A minibinder against Pichia PCC1

The starting design was a 92-residue minibinder modelled along an exposed strand and the neighbouring helix of PCC1, a subunit of the EKC/KEOPS complex from Pichia. All structures and binding effects described here were computed, not measured.

Target: MPFPVSVQVNIPFGSIEQARIARDALRPDPVLKSDQSSLEYSVQDSQLNISVRGVDDRIVRVSVNNVLENLKTIIECFEVFSQSG

Starting design: MARRRRPPIIEFYSKDGELYARIRLNNGVIEASMSLTAPKIDEDARRVFADILRDFAKAFDAPIIIILDGDDGKVTRIRASDEELEALLNLL

Predicted structure:
């Protein structure tokens, strides 16, 4: 059963350690089920690559949206987007 | 010295493994590119691209330029409002 599409997200960081911290922060809870979707994380050259695949377009949409929400939070923790209260 | 980070890039691959679309944030503008001549892109692939582009635009609250890339190297740029974006994405 081929997945209809895959989405790859590439996020460059200032160091390989920042990319690894972001990867680990994204992975602590494997919420997505492997029989319907696949999220794979890898770090290369200070970049975080996230590969998202799913059995249909709706699952891919949900999976990518979840990744983007979590990613936004992680980037804010690195103080890349400082928001004063 | 302030320029130490590249913007995020989201790449969309068909089930045949071909890159057919890309989203990036460039200078405060979301650039969404799509090849007009890529091998057939089925409806599921179009929906994934459209949905993710919309969510990306909400997350960064930035204007969107759609870049349509032809075989002859000509590029068409369309600045989209929110309503025009939804109409365009429903046609893709």
């Amino acid at each position: 059963m081929p997945f209809p599409v895959s989405v790859q997200v590439n996020i460059p960081f200032g160091s390989i350690e920042q990319a690894r911290i972001a990867r680990d922060a994204l992975r602590p809870d494997p919420v997505l089920k492997s029989d319907q979707s696949s999220l794979e994380y890898s770090v290369q050259d200070s970049q975080l690559n996230i590969s998202v695949r799913g059995v249909d377009d709706r699952i891919v949409r949900v999976s990518v949206n979840n990744v983007l929400e979590n990613l936004k939070t992680i980037i804010e923790c690195f103080e890349v987007f400082s928001q004063s209260g | 010295m302030a320029r130490r980070r590249r913007p995020p890039i989201i790449e969309f691959y068909s089930k045949d493994g071909e890159l057919y679309a890309r989203i990036r944030l460039n200078n405060g503008v979301i650039e969404a590119s799509m090849s007009l001549t890529a091998p057939k892109i089925d409806e599921d692939a179009r929906r994934v691209f459209a949905d993710i582009l919309r969510d990306f635009a909400k997350a960064f609250d930035a204007p969107i330029i759609i870049i349509l890339d032809g075989d002859d190297g000509k590029v068409t740029r369309i600045r989209a409002s929110d309503e025009e974006l939804e109409a365009l994405l429903n046609l893709l």

The binder's first strand paired with the target's edge strand, through backbone hydrogen bonds from Ile9, Glu11 and Tyr13 to target Asn10, Gln8 and Ser6. Between these, binder Ile10 lay against target Val9 and Leu68, and binder Phe12 against target Val7. The binder's first helix ran along the target's helix, with Arg47, Asp51, Ile52 and Asp55 meeting target Asp57, Arg61, Val64 and Asn65, respectively.

Step 1. The sequence containing Glu11Pro/Tyr20Leu/Ala45Glu was predicted to bind more loosely, and could not be placed reliably on the target. Binder Tyr20 and Ala45 had only grazed target Val5, whereas Glu11 had paired with target Gln8. Proline has no backbone NH to donate, making it the likeliest cause, though it was not tested alone.

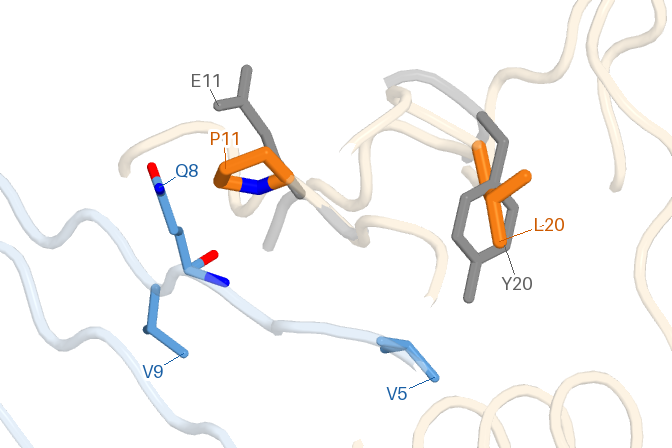
Glu11Pro and Tyr20Leu, laid onto the earlier pose near target Val5, Gln8 and Val9, with old side chains gray, new ones orange and target residues blue. In every panel, a dashed line is a polar contact in that particular model; the discussion ignores those that don't recur across predictions.

Step 2. Ala2Val/Asp55Asn was predicted to benefit binding, and the variant became the working design. Binder position 2 made no lasting contact either way. On the helix, Asn55 stayed against target Asn65 without the aspartate's hydrogen bond, while binder Asp51 gained a salt bridge to target Arg61. Removing a neighbouring negative charge may have favored that pairing.

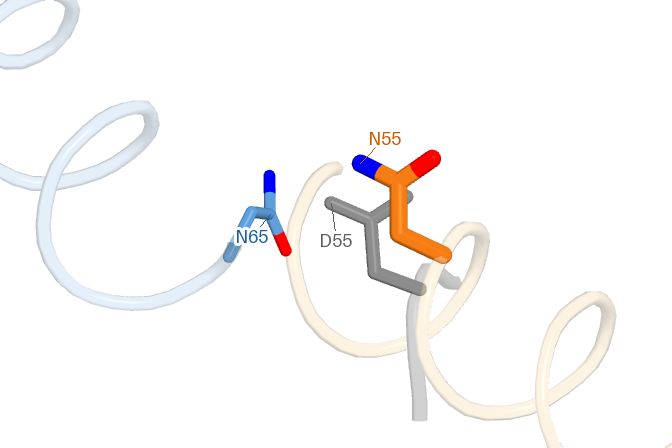
Asp55Asn beside target Asn65.

Step 3. Scoring placed Arg5Asn/Asp44Glu about level with the working design, which was kept. The binder's N-terminal loop lost the salt bridge from Arg5 to target Glu79, and Glu44 reached target Asp57 while remaining an acid beside an acid. The peripheral salt bridge appeared to be worth little.

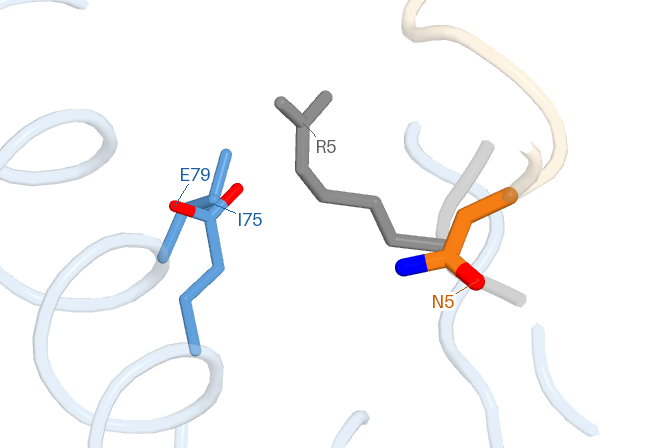
Arg5Asn with target Ile75 and Glu79.

Step 4. Per the model, Asp51Tyr probably impaired recognition of the target, and no dependable complex emerged. Binder Asp51 had formed both a salt bridge to target Arg61 and a hydrogen bond to target Asn65. A bulky, neutral ring cannot supply that charge pairing, which plausibly explained the loss.

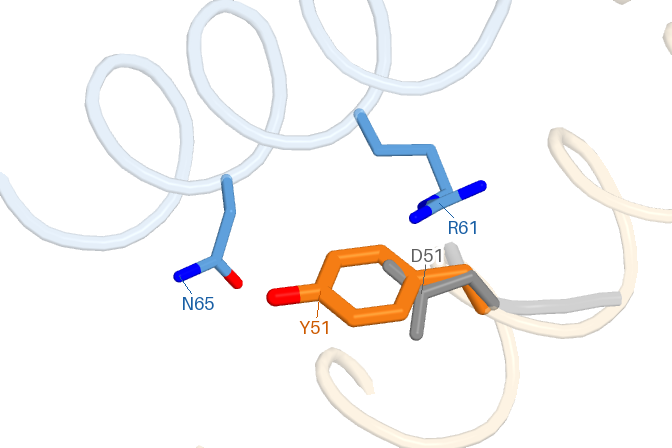
Asp51Tyr with target Arg61 and Asn65.

Step 5. For Arg3Leu/Ala45Glu/Arg47Glu, computed binding was essentially unaltered, and the substitutions were dropped. Reversing the charge at binder position 47 exchanged a salt bridge with target Asp57 for one with target Arg61. Binder Glu45 only brushed target Asp57, and position 3 stayed free. With both charges nearby, this edge of the target seemed able to accommodate either sign.

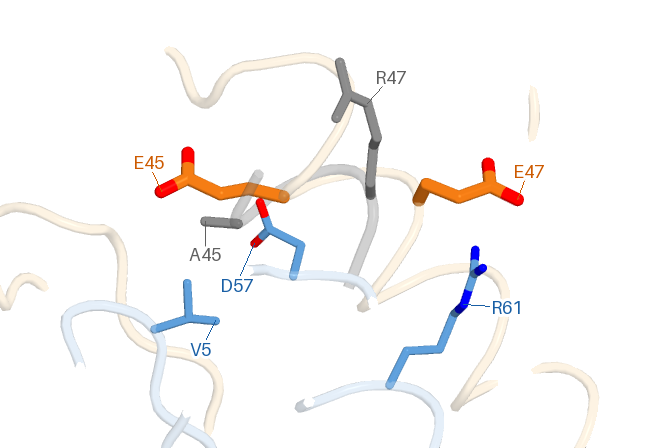
Arg47Glu and Ala45Glu near target Val5, Asp57 and Arg61.

Step 6. The sequence containing Glu11Pro/Phe56Leu was predicted to bind far more loosely, with its position on the target uncertain. Binder Glu11 had hydrogen-bonded to target Gln8 and Asn10, and binder Phe56 had covered target Leu68. Proline again probably disrupted strand pairing, but the smaller side chain at 56 could also have contributed.

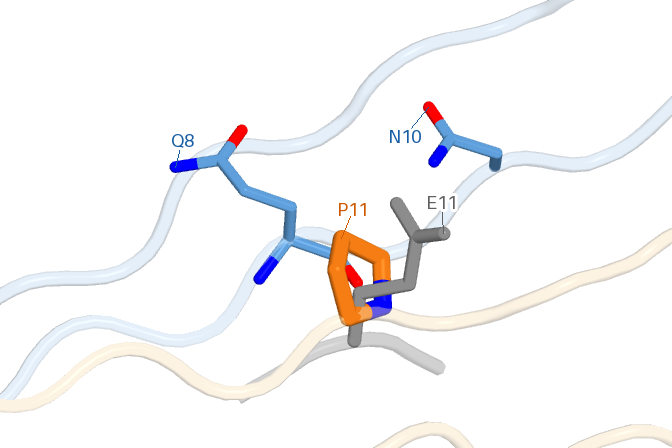
Glu11Pro, laid onto the earlier pose beside target Gln8 and Asn10.

Step 7. Arg3Tyr/Lys15Ser/Ile52Leu was predicted to be detrimental to binding. Binder Ser15 kept only a glancing contact with target Pro4, where lysine had rested against it. Binder Leu52 still met target Val64, and Tyr3 made no lasting contact. The shorter loop residue or the reshaped helix residue could have been responsible.

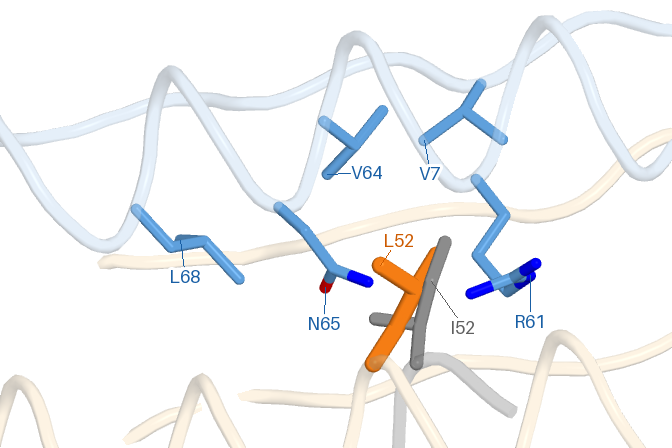
Ile52Leu among target Val7, Arg61, Val64, Asn65 and Leu68.

Step 8. Scoring put Ile10Lys far below the working design, with no credible docked arrangement. Binder Ile10 had bridged target Val9 on the strand and Leu68 on the helix. Burying a charged amine between those hydrocarbon side chains would be costly, so this position most likely needed to stay nonpolar.

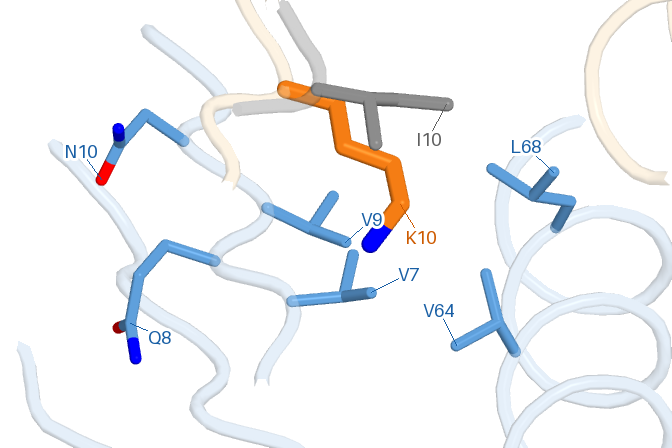
Ile10Lys, laid onto the earlier pose near target Val7 to Asn10, Val64 and Leu68.

Step 9. Per the model, Arg5Asn/Asp51Tyr probably impaired recognition. This time the tyrosine was placed against target Arg61 and Asn65, but without the aspartate's salt bridge or hydrogen bond. Binder position 5 again lost its link to target Glu79. Since Arg5Asn had been tolerated in step 3 and Asp51Tyr had hurt alone, the tyrosine was the likelier cause.

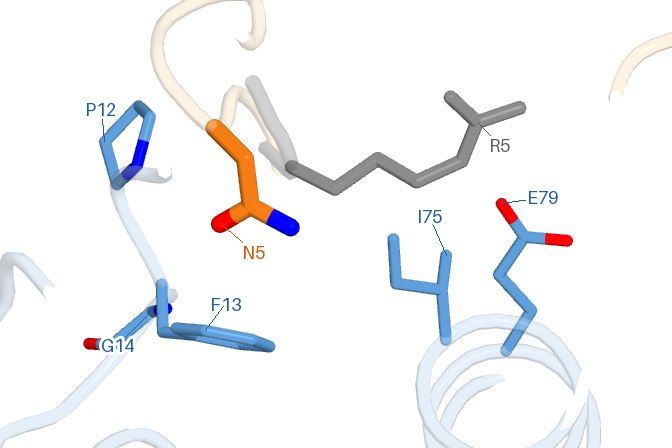
Arg5Asn near target Pro12, Phe13, Gly14, Ile75 and Glu79.

Step 10. Computed binding for Ile10Thr/Ile52Met was much weaker, and the complex was poorly defined. Both binder isoleucines had occupied the hydrophobic centre, Ile10 against target Val9 and Leu68, and Ile52 against target Val64. A smaller, more polar threonine would fill that space poorly, consistent with step 8, although the flexible methionine may have shared the blame.

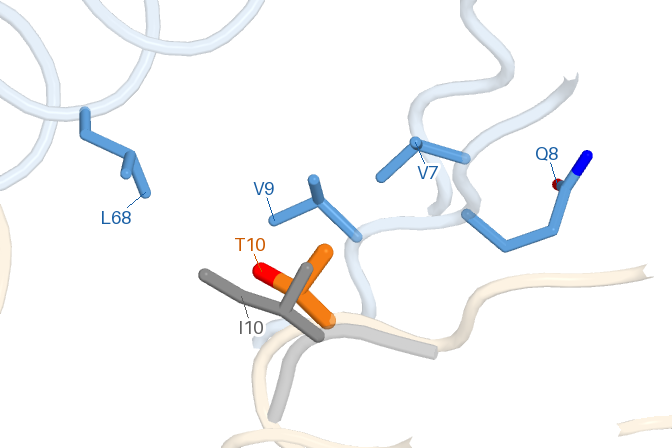
Ile10Thr, laid onto the earlier pose near target Val7, Gln8, Val9 and Leu68.

Step 11. The sequence containing Arg6Glu was predicted to bind about as tightly as the working design and was not retained. Both side chains leaned on target Pro12, suggesting that this loop contact relied on their aliphatic stems more than their charge.

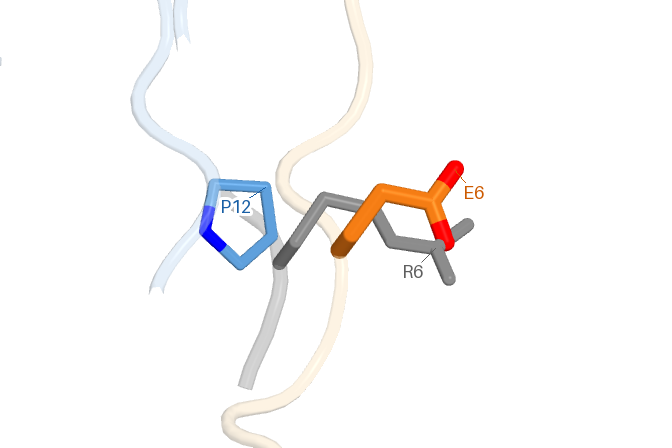
Arg6Glu beside target Pro12.

Step 12. Ile9Thr was predicted to be beneficial and was carried forward. The backbone hydrogen bond to target Asn10 persisted, while binder Asp44 and Asp42 drew closer to target Asp57. These contacts did not explain the gain. Threonine may simply have suited the spot, keeping a strand-favoring branched shape while being more polar beside the target's asparagine.

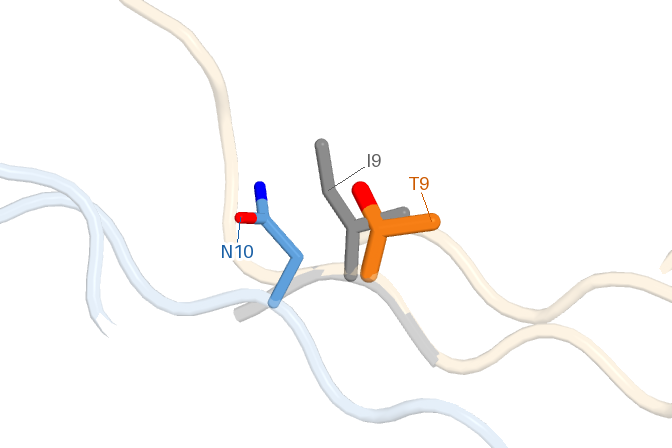
Ile9Thr beside target Asn10.

Step 13. Scoring placed Pro8Ile/Ile10Leu/Glu11Asn above the working design, which it replaced. Binder Ile8 met target Ile11, where proline had met Pro12. Binder Leu10 touched target Val7 and Val9 instead of Val9 and Leu68, and Asn11 preserved the backbone bond to target Gln8. Binder Arg6 also gained a hydrogen bond to the backbone of target Asp45. A more regular, hydrophobic start to the strand may have helped, but no single substitution could be credited.

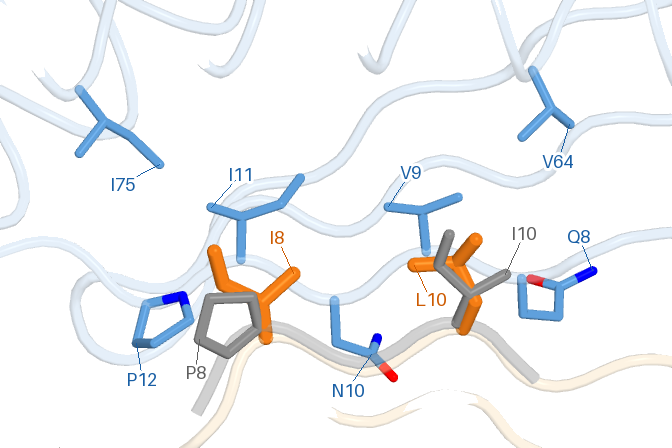
Ile10Leu and Pro8Ile near target Gln8 to Pro12, Val64 and Ile75.

Step 14. Per the model, the reversion Asn55Asp probably impaired recognition, so asparagine stayed. The aspartate remained against target Asn65 and even added a salt bridge to target Arg61, but several contacts elsewhere were lost, including binder Phe60 with target Ile75. In agreement with step 2, a neutral amide seemed preferable here, perhaps because a second acid competed with binder Asp51 for the same arginine.

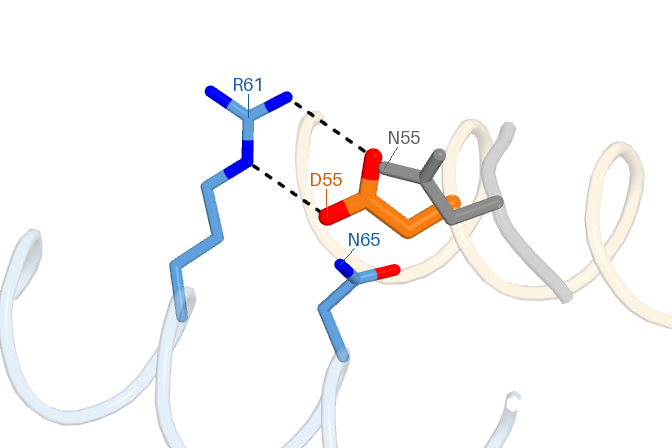
Asn55Asp with target Arg61 and Asn65.

Step 15. Tighter binding was computed for Met1Ser/Val48Ala/Ala59Asn, and all three were adopted. Binder Asn59 lay against target Glu69 and Lys72, where alanine had offered a backbone hydrogen bond to Lys72. Binder Ala48 still touched target Asp57, the like-charge approach of binder Asp44 to that residue disappeared, and Ser1 stayed free. A polar residue by the charged pair and less bulk by the aspartate were both plausible contributors.

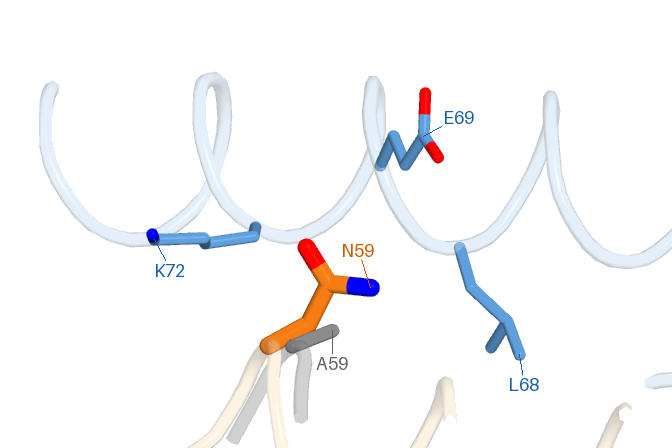
Ala59Asn with target Leu68, Glu69 and Lys72.

Step 16. The sequence containing Arg6Met/Ser14Ala/Lys15Arg was predicted to bind more loosely. These loop positions, flanking the binder's first strand, lost their hold on target Pro12 and Phe13 at one end and Pro4 and Val5 at the other. The binder shifted, with its Ser33 replacing Thr9 as the backbone partner of target Asn10. The loops may therefore have helped to locate the strand.

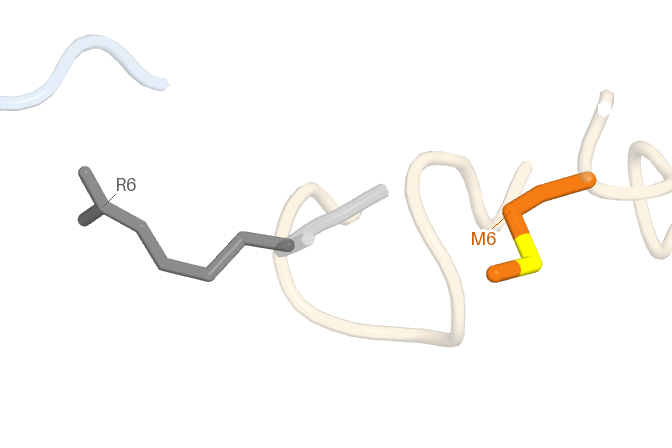
Arg6Met, with the old binder laid onto the new pose and no target residue close enough to draw.

Step 17. Arg3Leu/Leu10Ile/Arg47Glu was predicted to be roughly neutral and was set aside. Binder Leu10 by now reached target Val7, Val9 and Leu68, and isoleucine kept the latter two. Binder positions 3 and 47 had no lasting contact before or after. Either large aliphatic residue appeared adequate at position 10.

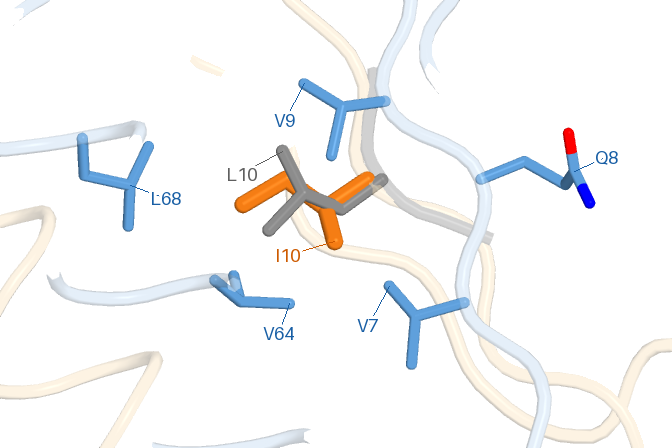
Leu10Ile among target Val7, Gln8, Val9, Val64 and Leu68.

Step 18. Scoring left Arg3Leu/Leu10Ile/Ser14Asn about level with the working design, which was kept. Binder Ile10 again gave up only target Val7, and Asn14 skimmed target Pro4 as serine had. Binder Lys15 lost touch with target Val5 at no evident cost.

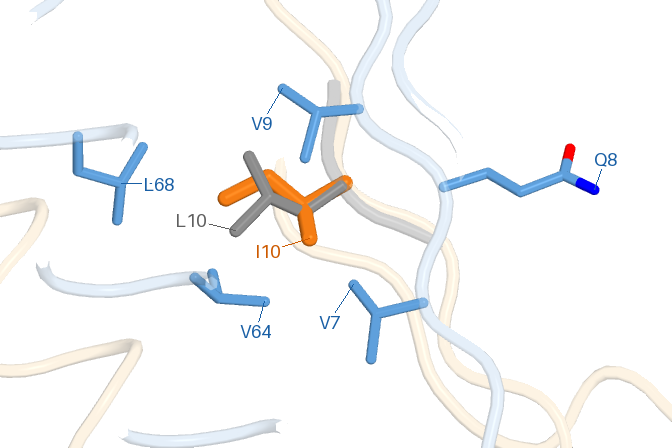
Leu10Ile with target Val7, Gln8, Val9, Val64 and Leu68.

The best design was the one from step 15, which had a confidently modelled interface and was predicted to bind far better than the start. It carried Met1Ser/Ala2Val/Pro8Ile/Ile9Thr/Ile10Leu/Glu11Asn/Val48Ala/Asp55Asn/Ala59Asn.

Final design: SVRRRRPITLNFYSKDGELYARIRLNNGVIEASMSLTAPKIDEDARRAFADILRNFAKNFDAPIIIILDGDDGKVTRIRASDEELEALLNLL

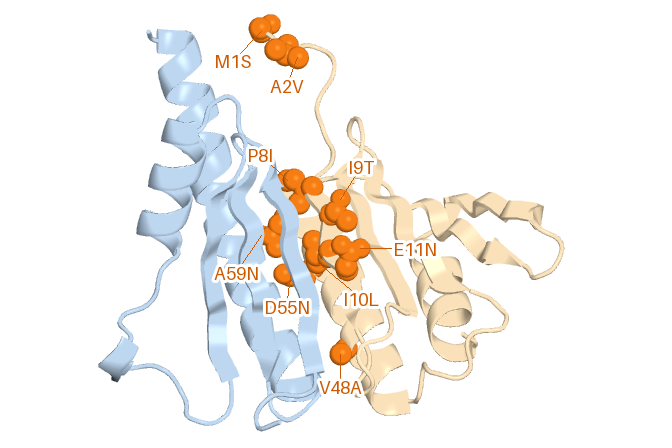
The final complex, with the target pale blue, the binder pale orange and side chains that differ from the start as orange spheres.

For this target, the predictions favored an unbroken binder strand pairing through positions 9, 11 and 13 with target Asn10, Gln8 and Ser6, with threonine preferred over isoleucine at 9. They favored leucine or isoleucine at binder position 10, within a hydrophobic cluster completed by Ile8, Phe12, Ile52, Phe56 and Phe60. That cluster covered target Val7, Val9, Ile11, Val64, Leu68, Leu71 and Ile75, though its other members were not varied alone.

Along the binder helix, they favored aspartate at 51 for target Arg61 and Asn65, and neutral asparagine at 55. Alanine at 48 and asparagine at 59 were supported only as part of a group. Charges at binder positions 5, 6 and 47 seemed to matter little. The predictions argued against proline at 11, lysine and probably other polar residues at 10, tyrosine at 51 and aspartate at 55. They also suggested keeping Lys15, since both variants that replaced it, each alongside other substitutions, fared worse.